Mutating an antibody Fv against a lactose/cellobiose PTS IIB subunit

The target was subunit IIB of a lactose/cellobiose PTS transporter from Lactobacillales, possibly a single domain of it.

Target sequence: MIEAEAKTATEEAVVVAEAQLDAKTEKKVIESLAKGKENINVLVLCAGAGTSAMLANALKEGAEKYDAPITADAGAYGSHYEIMSDYDVIVLAPQVNSYYDDIKKDTDNLGIKLLATKGAEYIALTRDPEKAIEYILSEV

Starting Fv: VH: QVQLVQSGAEVKKPGASVKVSCKAFGYNFTKRGIHWVRQAPGQGLEWVGWINTKYGITRYAQKFQGRVTMTRDTSISTAYMELSRLRSDDTAVYYCARPGDGEGGGLASWGQGTMVTVSS VL: DIQMTQSPSSVSASVGDRVTIACQASQYILTKVNWYQQRPGKAPQLLIYAASNLHSGVPSRFSGSGSGTDFTLTINSLQPEDFATYYCQQFIKPPYTFGGGTKLEIK

This is the structural model for those sequences.
């Protein structure tokens, strides 16, 4: 009983230590990517009016969790002309990728980084706050 | 409550300029841009242009390019539209308007309109 | 520029009728259409934004639908105050063009 409990506790300690090392490595990667960068203001544009803002939420979660210099908002395509000058990066959701060439002219003129992702890549980023942060940091 | 109050009616001769003011109340003036829309007597609505009130960035309809200038003074929460080289077909009511606060837009607040009459 | 074609240009109807007004965009604009009501001598008032969302304070007898290029405004059970001119407007990119208007008159 005592030996089995000690064995189980040791296995749990190894699993916890491996998880802590993985998390520490992930944080160091993000810190390295963020080194020397000021806050990056990101606007994610989607097709709908409302709360379908999964990537923006993943970025907010990741920025808090990993102490990354990123702020993020979601917006509806078309309404962005009112607010786009406040942002460093715009990410187009797949539903509005057909407007890439239209908005590219404006973002180039304003010095705003424009990013567009394929549907599968977008969905993956929305589910992984760490990868969402890394994506933004690697593209700026 | 959001309110837009415009300057009074103007009578101008062809070739002159007119400057219409639009003073904003009840919100942070730099939060939303100001649109200008005109309506000639008995006619429909025509979009003239827009100004981003925070940065002063403008977009104009092509037919007004070179004749219209939109500006703002953030210290008094006021937008301006100046139209030069006036001609008789510029006779219209000129409205300022502001989009609503939600995503998706829509000109939710309108000024009372300014009649500009261009006649010899 | 995106052209907005509105039909009919006028319609005669009676109190209690149902009226449908159409608006067609010259290119795909998602759901980025606004609808306005203008009574004689008054500024326009927002009714519907983003094709189908009622603006605050607008009666539920007004509804909007459509996406892409074809949009409709429907008024159920017309009231005396609904006799006005109605405009659609695309709101996807400048210039934010209006339709030509539909005048709704009492029969």
């Amino acid at each position: 009983m005592i030996e089995a409990e000690a064995k189980t506790a040791t296995e749990e300690a190894v699993v916890v230590a491996e998880a802590q090392l993985d998390a520490k490595t992930e944080k160091k990667v993000i810190e390295s990517l963020a080194k020397g960068k000021e806050n990056i203001n990101v606007l994610v544009l989607c097709a709908g009016a409302g709360t379908s803002a999964m990537l923006a939420n993943a970025l907010k979660e990741g920025a808090e969790k990993y102490d990354a210099p990123i702020t993020a908002d979601a917006g509806a395509y078309g309404s962005h002309y009112e607010i786009m000058s406040d942002y460093d990066v715009i990410v187009l959701a797949p539903q509005v990728n057909s407007y890439y060439d239209d908005i590219k002219k404006d973002t180039d003129n304003l010095g705003i980084k424009l990013l567009a992702t394929k549907g599968a890549e977008y969905i993956a980023l929305t589910r992984d706050p760490e990868k969402a942060i890394e994506y933004i940091l690697s593209e700026v | 409550q959001v309110q837009l109050v415009q300057s009074g009616a103007e009578v101008k001769k062809p070739g002159a300029s007119v400057k219409v003011s639009c003073k904003a109340f009840g919100y942070n003036f730099t939060k939303r841009g100001i649109h200008w829309v005109r309506q000639a007597p008995g006619q429909g609505l025509e979009w003239v242009g827009w100004i981003n009130t925070k940065y002063g960035i403008t977009r104009y309809a092509q037919k007004f390019q070179g004749r219209v200038t939109m500006t703002r003074d953030t210290s008094i929460s006021t937008a301006y539209m100046e139209l030069s080289r006036l001609r008789s077909d510029d006779t219209a009511v000129y409205y300022c308007a502001r989009p609503g606060d939600g995503e998706g837009g829509g000109l939710a607040s309108w000024g009372q309109g300014t009649m500009v009459t261009v006649s010899s | 520029d995106i052209q907005m074609t509105q039909s009919p240009s006028s319609v005669s109807a009676s109190v209690g009728d149902r009226v449908t007004i159409a608006c067609q965009a010259s290119q795909y604009i998602l759901t980025k259409v606004n609808w306005y009501q203008q009574r004689p001598g008054k500024a326009p008032q927002l009714l519907i934004y983003a094709a189908s969302n009622l603006h605050s304070g607008v009666p539920s007898r007004f509804s909007g639908s459509g996406s892409g290029t074809d949009f409709t405004l429907t008024i159920n059970s017309l009231q005396p105050e609904d006799f006005a001119t109605y405009y659609c407007q695309q709101f996807i990119k400048p210039p934010y063009t209006f339709g030509g208007g539909t005048k709704l008159e009492i029969k």

The site spanned loops and helices, with exposed tyrosines (Y77, Y81, Y99) and acidic residues (E82, D86, D102, D106). Binder residues are marked heavy or light, and unmarked residues belong to the target. Numbering is sequential along each chain. All structures and binding effects here were predicted by computation, and none was measured.

1. Heavy N52H replaced a CDR-H2 asparagine that hydrogen-bonded to the E82 backbone. Following this mutation, predicted binding was severely impaired relative to the start. No reliable pose emerged, but the bulkier ring may have been unable to reproduce the amide's bonding geometry.

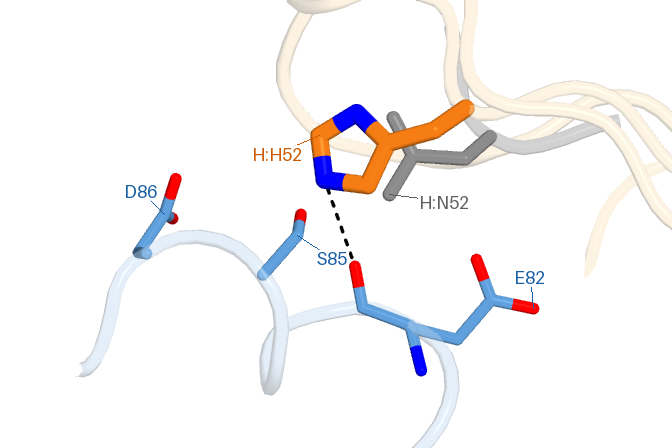
Heavy N52H near E82, S85 and D86, with the old side chain gray, the new one orange and target residues blue. Each close-up shows one of several predicted models, with close polar atoms joined by dashes; the discussion ignores those that don't recur across predictions.

2. Heavy G33Y put a large ring on a CDR-H1 residue whose backbone hydrogen-bonded to E82. Given this mutation, the Fv was expected to bind far worse. It could not be placed confidently, plausibly because such a close approach to E82 left no room for tyrosine.

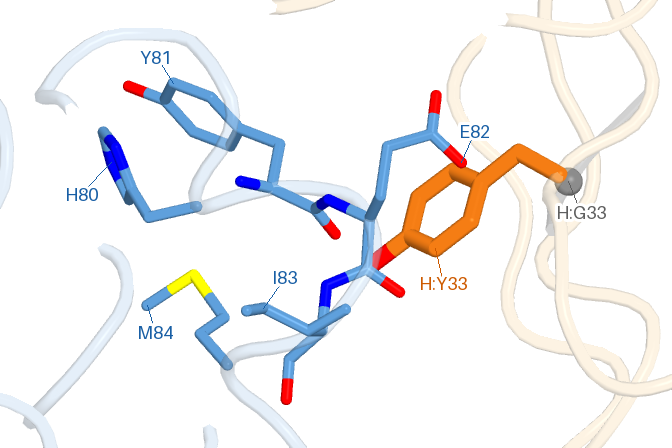
Heavy G33Y laid onto the earlier pose, beside target residues H80 to M84.

3. Heavy R59Y + heavy E103R changed an arginine salt-bridged to D106 and a glutamate that grazed G48, A49 and A76. The variant showed much poorer predicted binding. Its pose was uncertain, and either the loss of the salt bridge or the charge reversal in CDR-H3 could have been responsible.

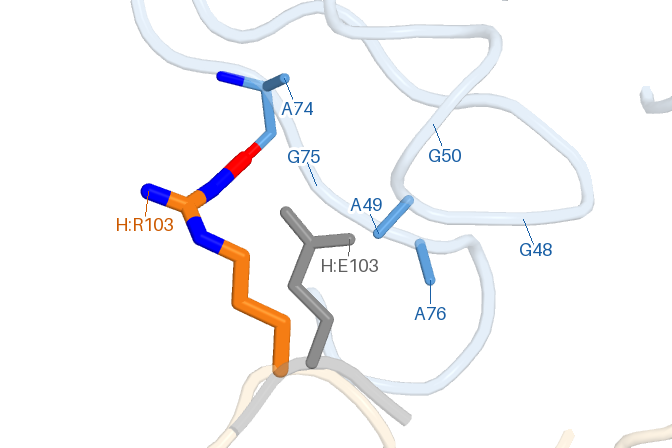
Heavy E103R near target G48, A49 and A76.

4. Heavy H35R swapped a histidine hydrogen-bonded to E82 for a longer, positive residue. There was reason to expect much weaker binding. No dependable pose remained. Arginine often pairs well with glutamate, so its size was a likelier problem than its charge.

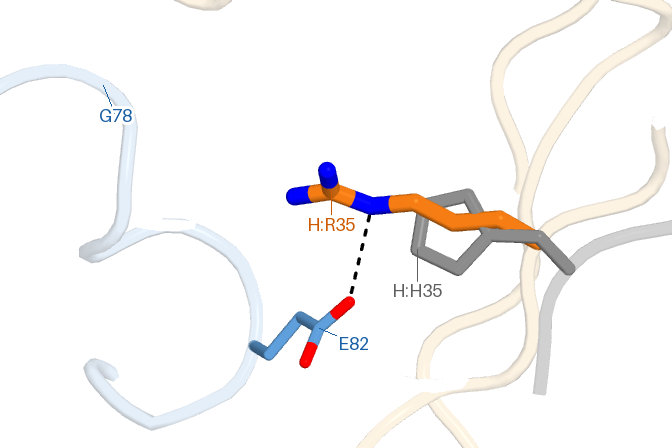
Heavy H35R with target G78 and E82.

5. Heavy Y55N + light I92F altered a tyrosine that lay against S85 and D86, hydrogen-bonding to the latter, and an isoleucine resting on Y77 and Y99. The computed outcome was an improvement, and this became the current lead. Heavy N55 hydrogen-bonded to both S85 and D86, while light F92 kept both tyrosine contacts. Heavy N52 also reached S85 and light F91 met S79, although the heavy G33–E82, heavy K54–D86 and light Y28–Y99 interactions were lost. A compact amide may have suited this polar patch, but neither mutation was tested alone.

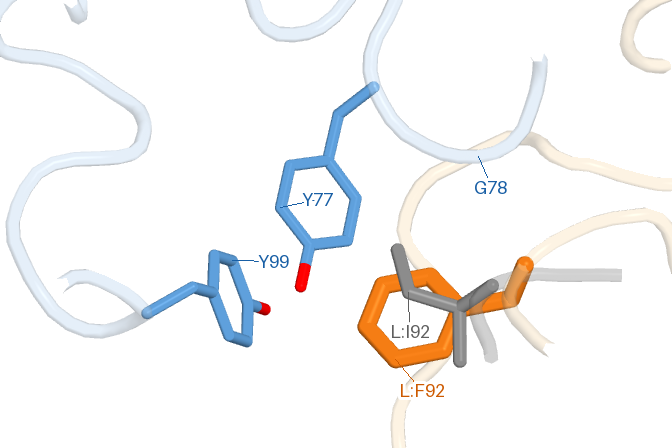
Light I92F with target Y77, G78 and Y99.

6. Light P94V replaced a CDR-L3 proline that sat against Y81. The modeled complex suggested far looser binding than the current lead's. The pose was unresolved; valine's branching next to the backbone may have fitted this loop poorly.

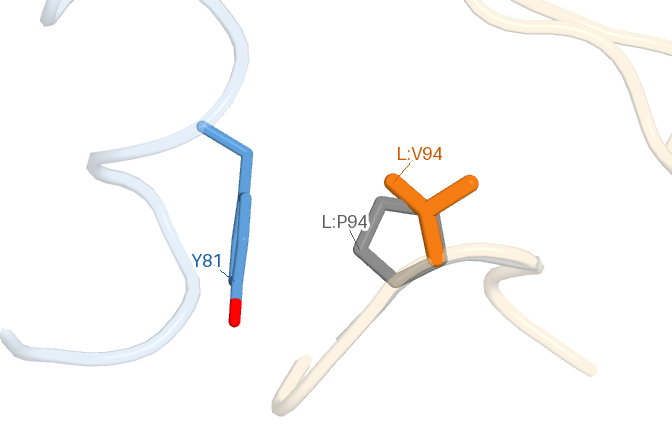
Light P94V laid onto the earlier pose, beside target Y81.

7. Light F92L + light Y96L removed two rings, the first contacting Y77 and Y99, the second hydrogen-bonded to the G78 backbone. Following these mutations, predicted binding was about unchanged, and the current lead stayed. Light L92 retained both contacts, light L96 and heavy H35 leaned on Y81, and salt bridges formed from heavy K54 to D86 and light K93 to D102. These gains perhaps offset losing the G78 bond and light F91's contact with S79.

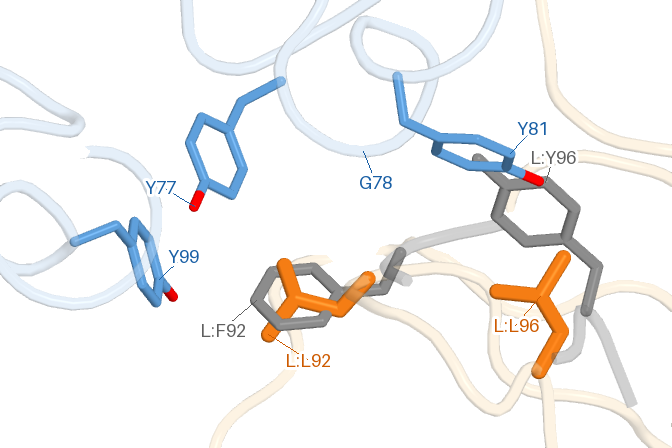
Light F92L + light Y96L among target Y77, G78, Y81 and Y99.

8. Light L30Y + light K93F introduced aromatics where leucine touched Y77 and lysine lay along Y81. With this pair, the Fv was expected to bind much worse. No trustworthy pose was available to separate their effects, though either ring might have crowded the target's tyrosines.

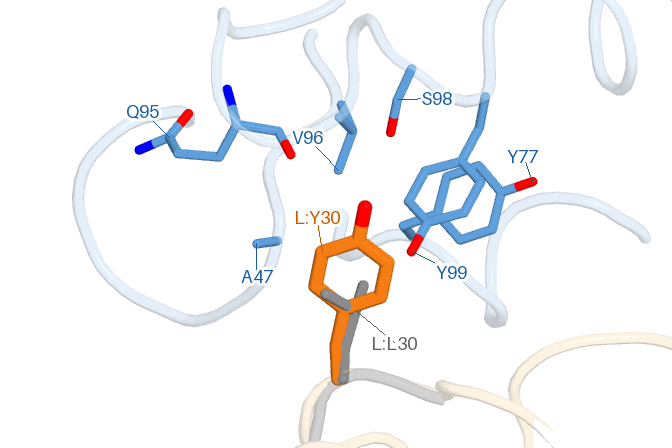
Light L30Y laid onto the earlier pose, near target A47, Y77 and Y99.

9. Light L30I + light F92L reshaped two hydrophobic contacts with Y77, the second also involving Y99. This variant showed far poorer computed binding and had no clear pose. Light L92 had been tolerated in trial 7, which cast suspicion on isoleucine's shape at light 30 without proving it.

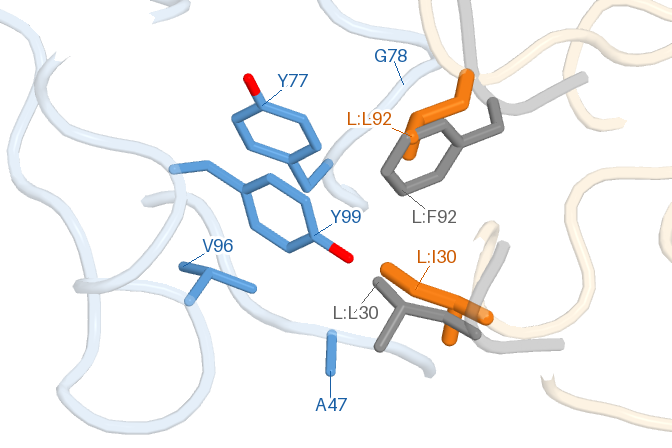
Light L30I + light F92L near target A47, Y77, V96 and Y99.

10. Light K32Q + light P94L changed a lysine that lay against Y77 and hydrogen-bonded to the A47 and Y77 backbones, along with the proline on Y81. There was reason to expect much stronger binding, making this the current lead. Light Q32 kept the Y77 backbone bond, light L94 maintained contact with Y81, and light Y96 now also met that ring. A neutral amide may have been cheaper to bury than lysine, and leucine may have enclosed Y81 better, but their shares could not be separated.

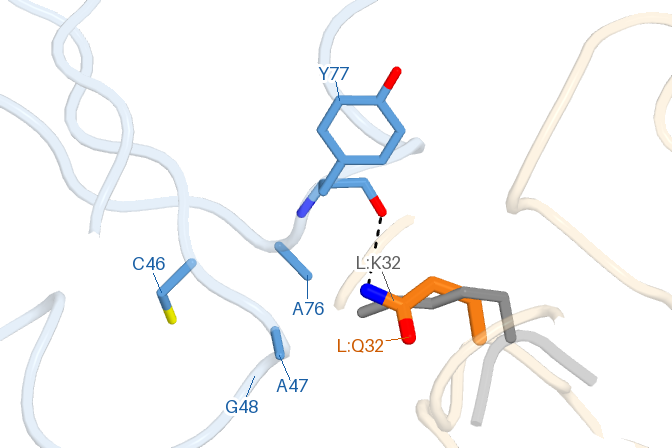
Light K32Q near target A47, A76 and Y77.

11. Light Y28R replaced a CDR-L1 tyrosine that only brushed Y99. The predicted outcome was essentially no change, and the mutation was not kept. Arginine found no lasting partner, consistent with a position on the interface rim.

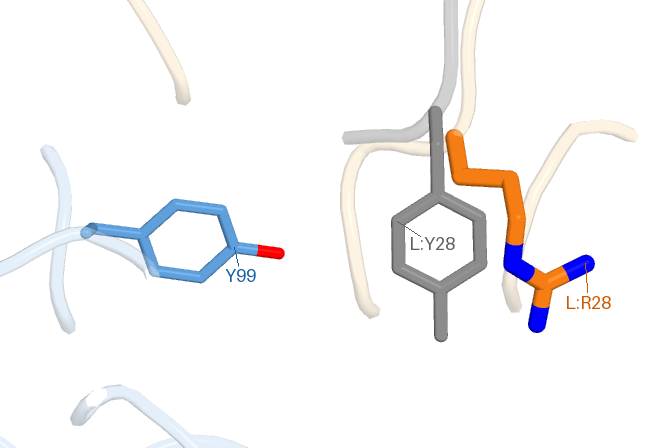
Light Y28R beside target Y99.

12. Light Y28W enlarged the same ring at the edge of Y99. The modeled complex suggested binding similar to that of the current lead, which was retained. Tryptophan also just skimmed Y99, so its extra surface apparently went unused.

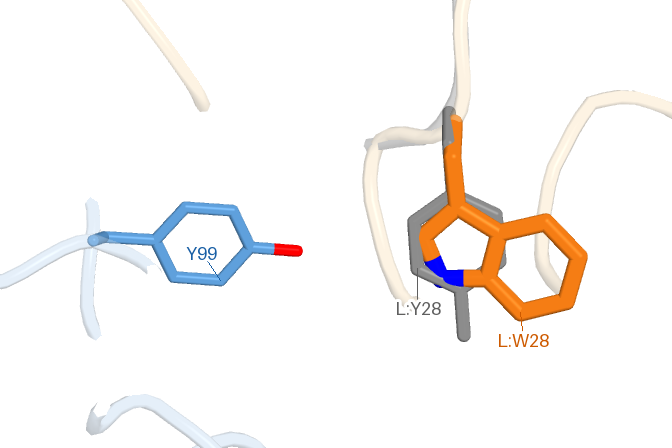
Light Y28W beside target Y99.

13. Heavy N52V + light F92Y removed an amide bonded to S85, D86 and the E82 backbone, and added a hydroxyl to the ring against Y77 and Y99. Following these mutations, predicted binding was impaired. Heavy V52 merely rested on E82. Light Y92 kept its packing and hydrogen-bonded to Y99, and heavy K54 salt-bridged to D86, but these gains probably could not repay the lost asparagine network.

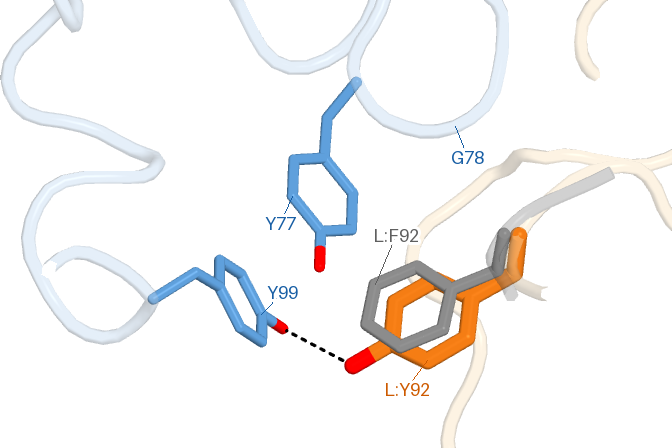
Light F92Y with target Y77, G78 and Y99.

14. Heavy R59P + light L30G replaced the arginine paired with D106 and a leucine then contacting A47 and Y99. Given both, the Fv was expected to bind far worse. No convincing pose was found; lost charge pairing, lost packing or a disturbed backbone could each have contributed.

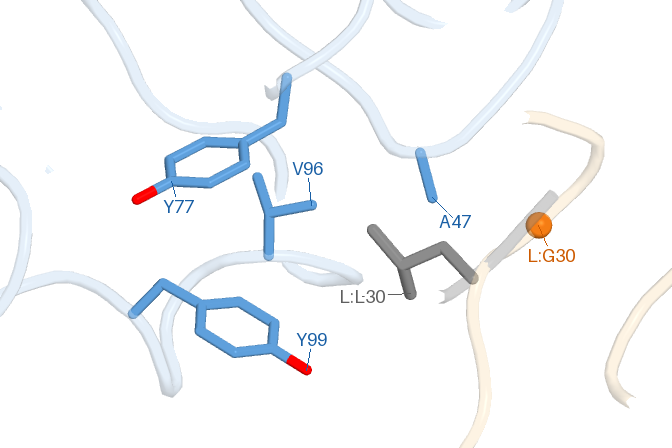
Light L30G near target A47, Y77, V96 and Y99.

15. Light K93F + light Y96W changed a lysine that scarcely reached Y81 and a tyrosine that both contacted Y81 and bonded to the G78 backbone. The variant showed much poorer predicted binding. Light F93 lay against D102, while light W96 only grazed G78 and Y81. Losing both of the tyrosine's roles and setting a nonpolar ring beside a carboxylate were plausible costs.

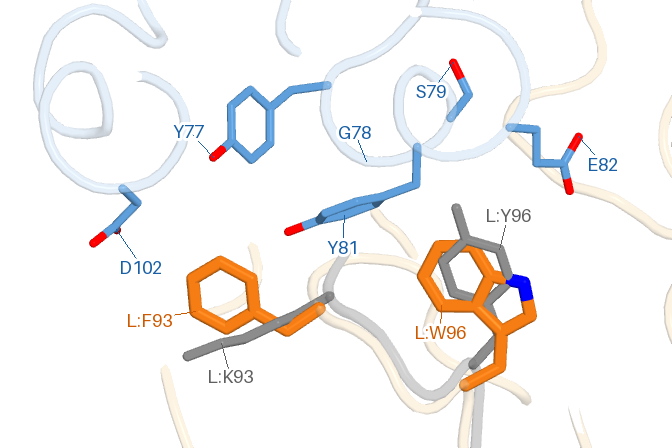
Light K93F + light Y96W near target G78, Y81 and D102.

16. Light F92I restored the starting residue where phenylalanine contacted Y77 and Y99. The computed outcome was an improvement, and it became the current lead. Light I92 kept both contacts and bonded to Y81 through its own backbone. Heavy R32 met I83 and heavy G33 regained its E82 bond, while light L30 left A47. The smaller side chain may have let both chains seat better, hinting that trial 5's gain came from heavy Y55N, although the background differed.

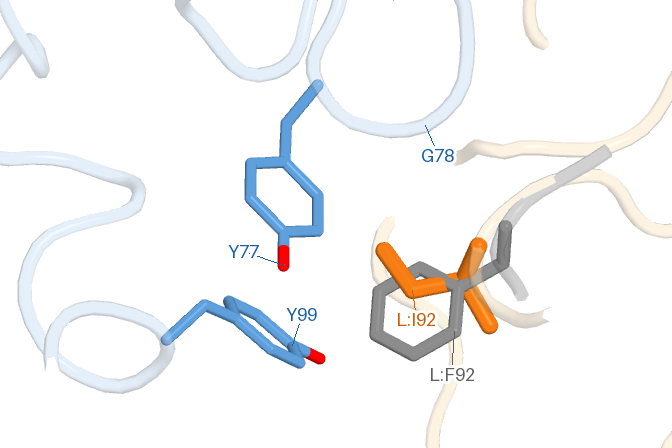
Light F92I with target Y77, G78 and Y99.

The best design overall came from trial 16. It carried heavy Y55N + light K32Q + light P94L and was predicted to bind far better than the start, with a confidently modeled interface.

Final Fv: VH: QVQLVQSGAEVKKPGASVKVSCKAFGYNFTKRGIHWVRQAPGQGLEWVGWINTKNGITRYAQKFQGRVTMTRDTSISTAYMELSRLRSDDTAVYYCARPGDGEGGGLASWGQGTMVTVSS VL: DIQMTQSPSSVSASVGDRVTIACQASQYILTQVNWYQQRPGKAPQLLIYAASNLHSGVPSRFSGSGSGTDFTLTINSLQPEDFATYYCQQFIKLPYTFGGGTKLEIK

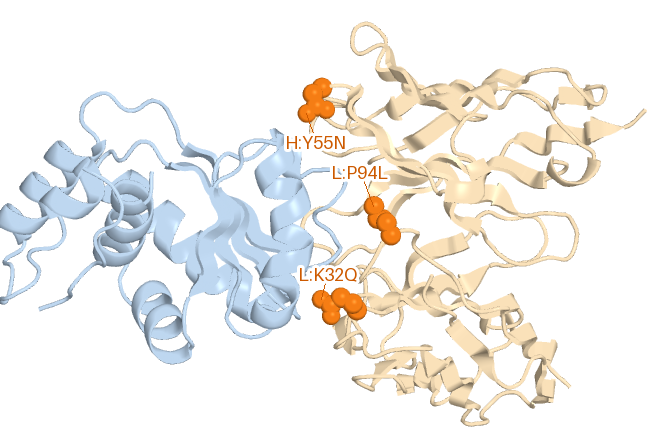
The whole final complex, with the target pale blue, the binder pale orange and side chains differing from the start as orange spheres.

On the heavy chain, the predictions favored compact hydrogen-bonding partners for E82, S85 and D86: heavy G33, H35, N52 and N55. Alongside them, heavy R32 salt-bridged to E82 and heavy W50 covered Y81 and E82. On the light chain, they favored aliphatic residues against the target's tyrosines: light L30 on Y99, light I92 on Y77 and Y99, and light L94 on Y81. Light Q32 and light Y96 supplied neutral hydrogen bonds to exposed target backbone, and light F91 covered A76 and G78.

The predictions argued against extra bulk at heavy 33, 35 and 52, and against valine at light 94. Replacing heavy R59 or light L30, or putting phenylalanine at light 93, also fared badly, though each was tried only in pairs. Neither substitution at light 28 made much difference.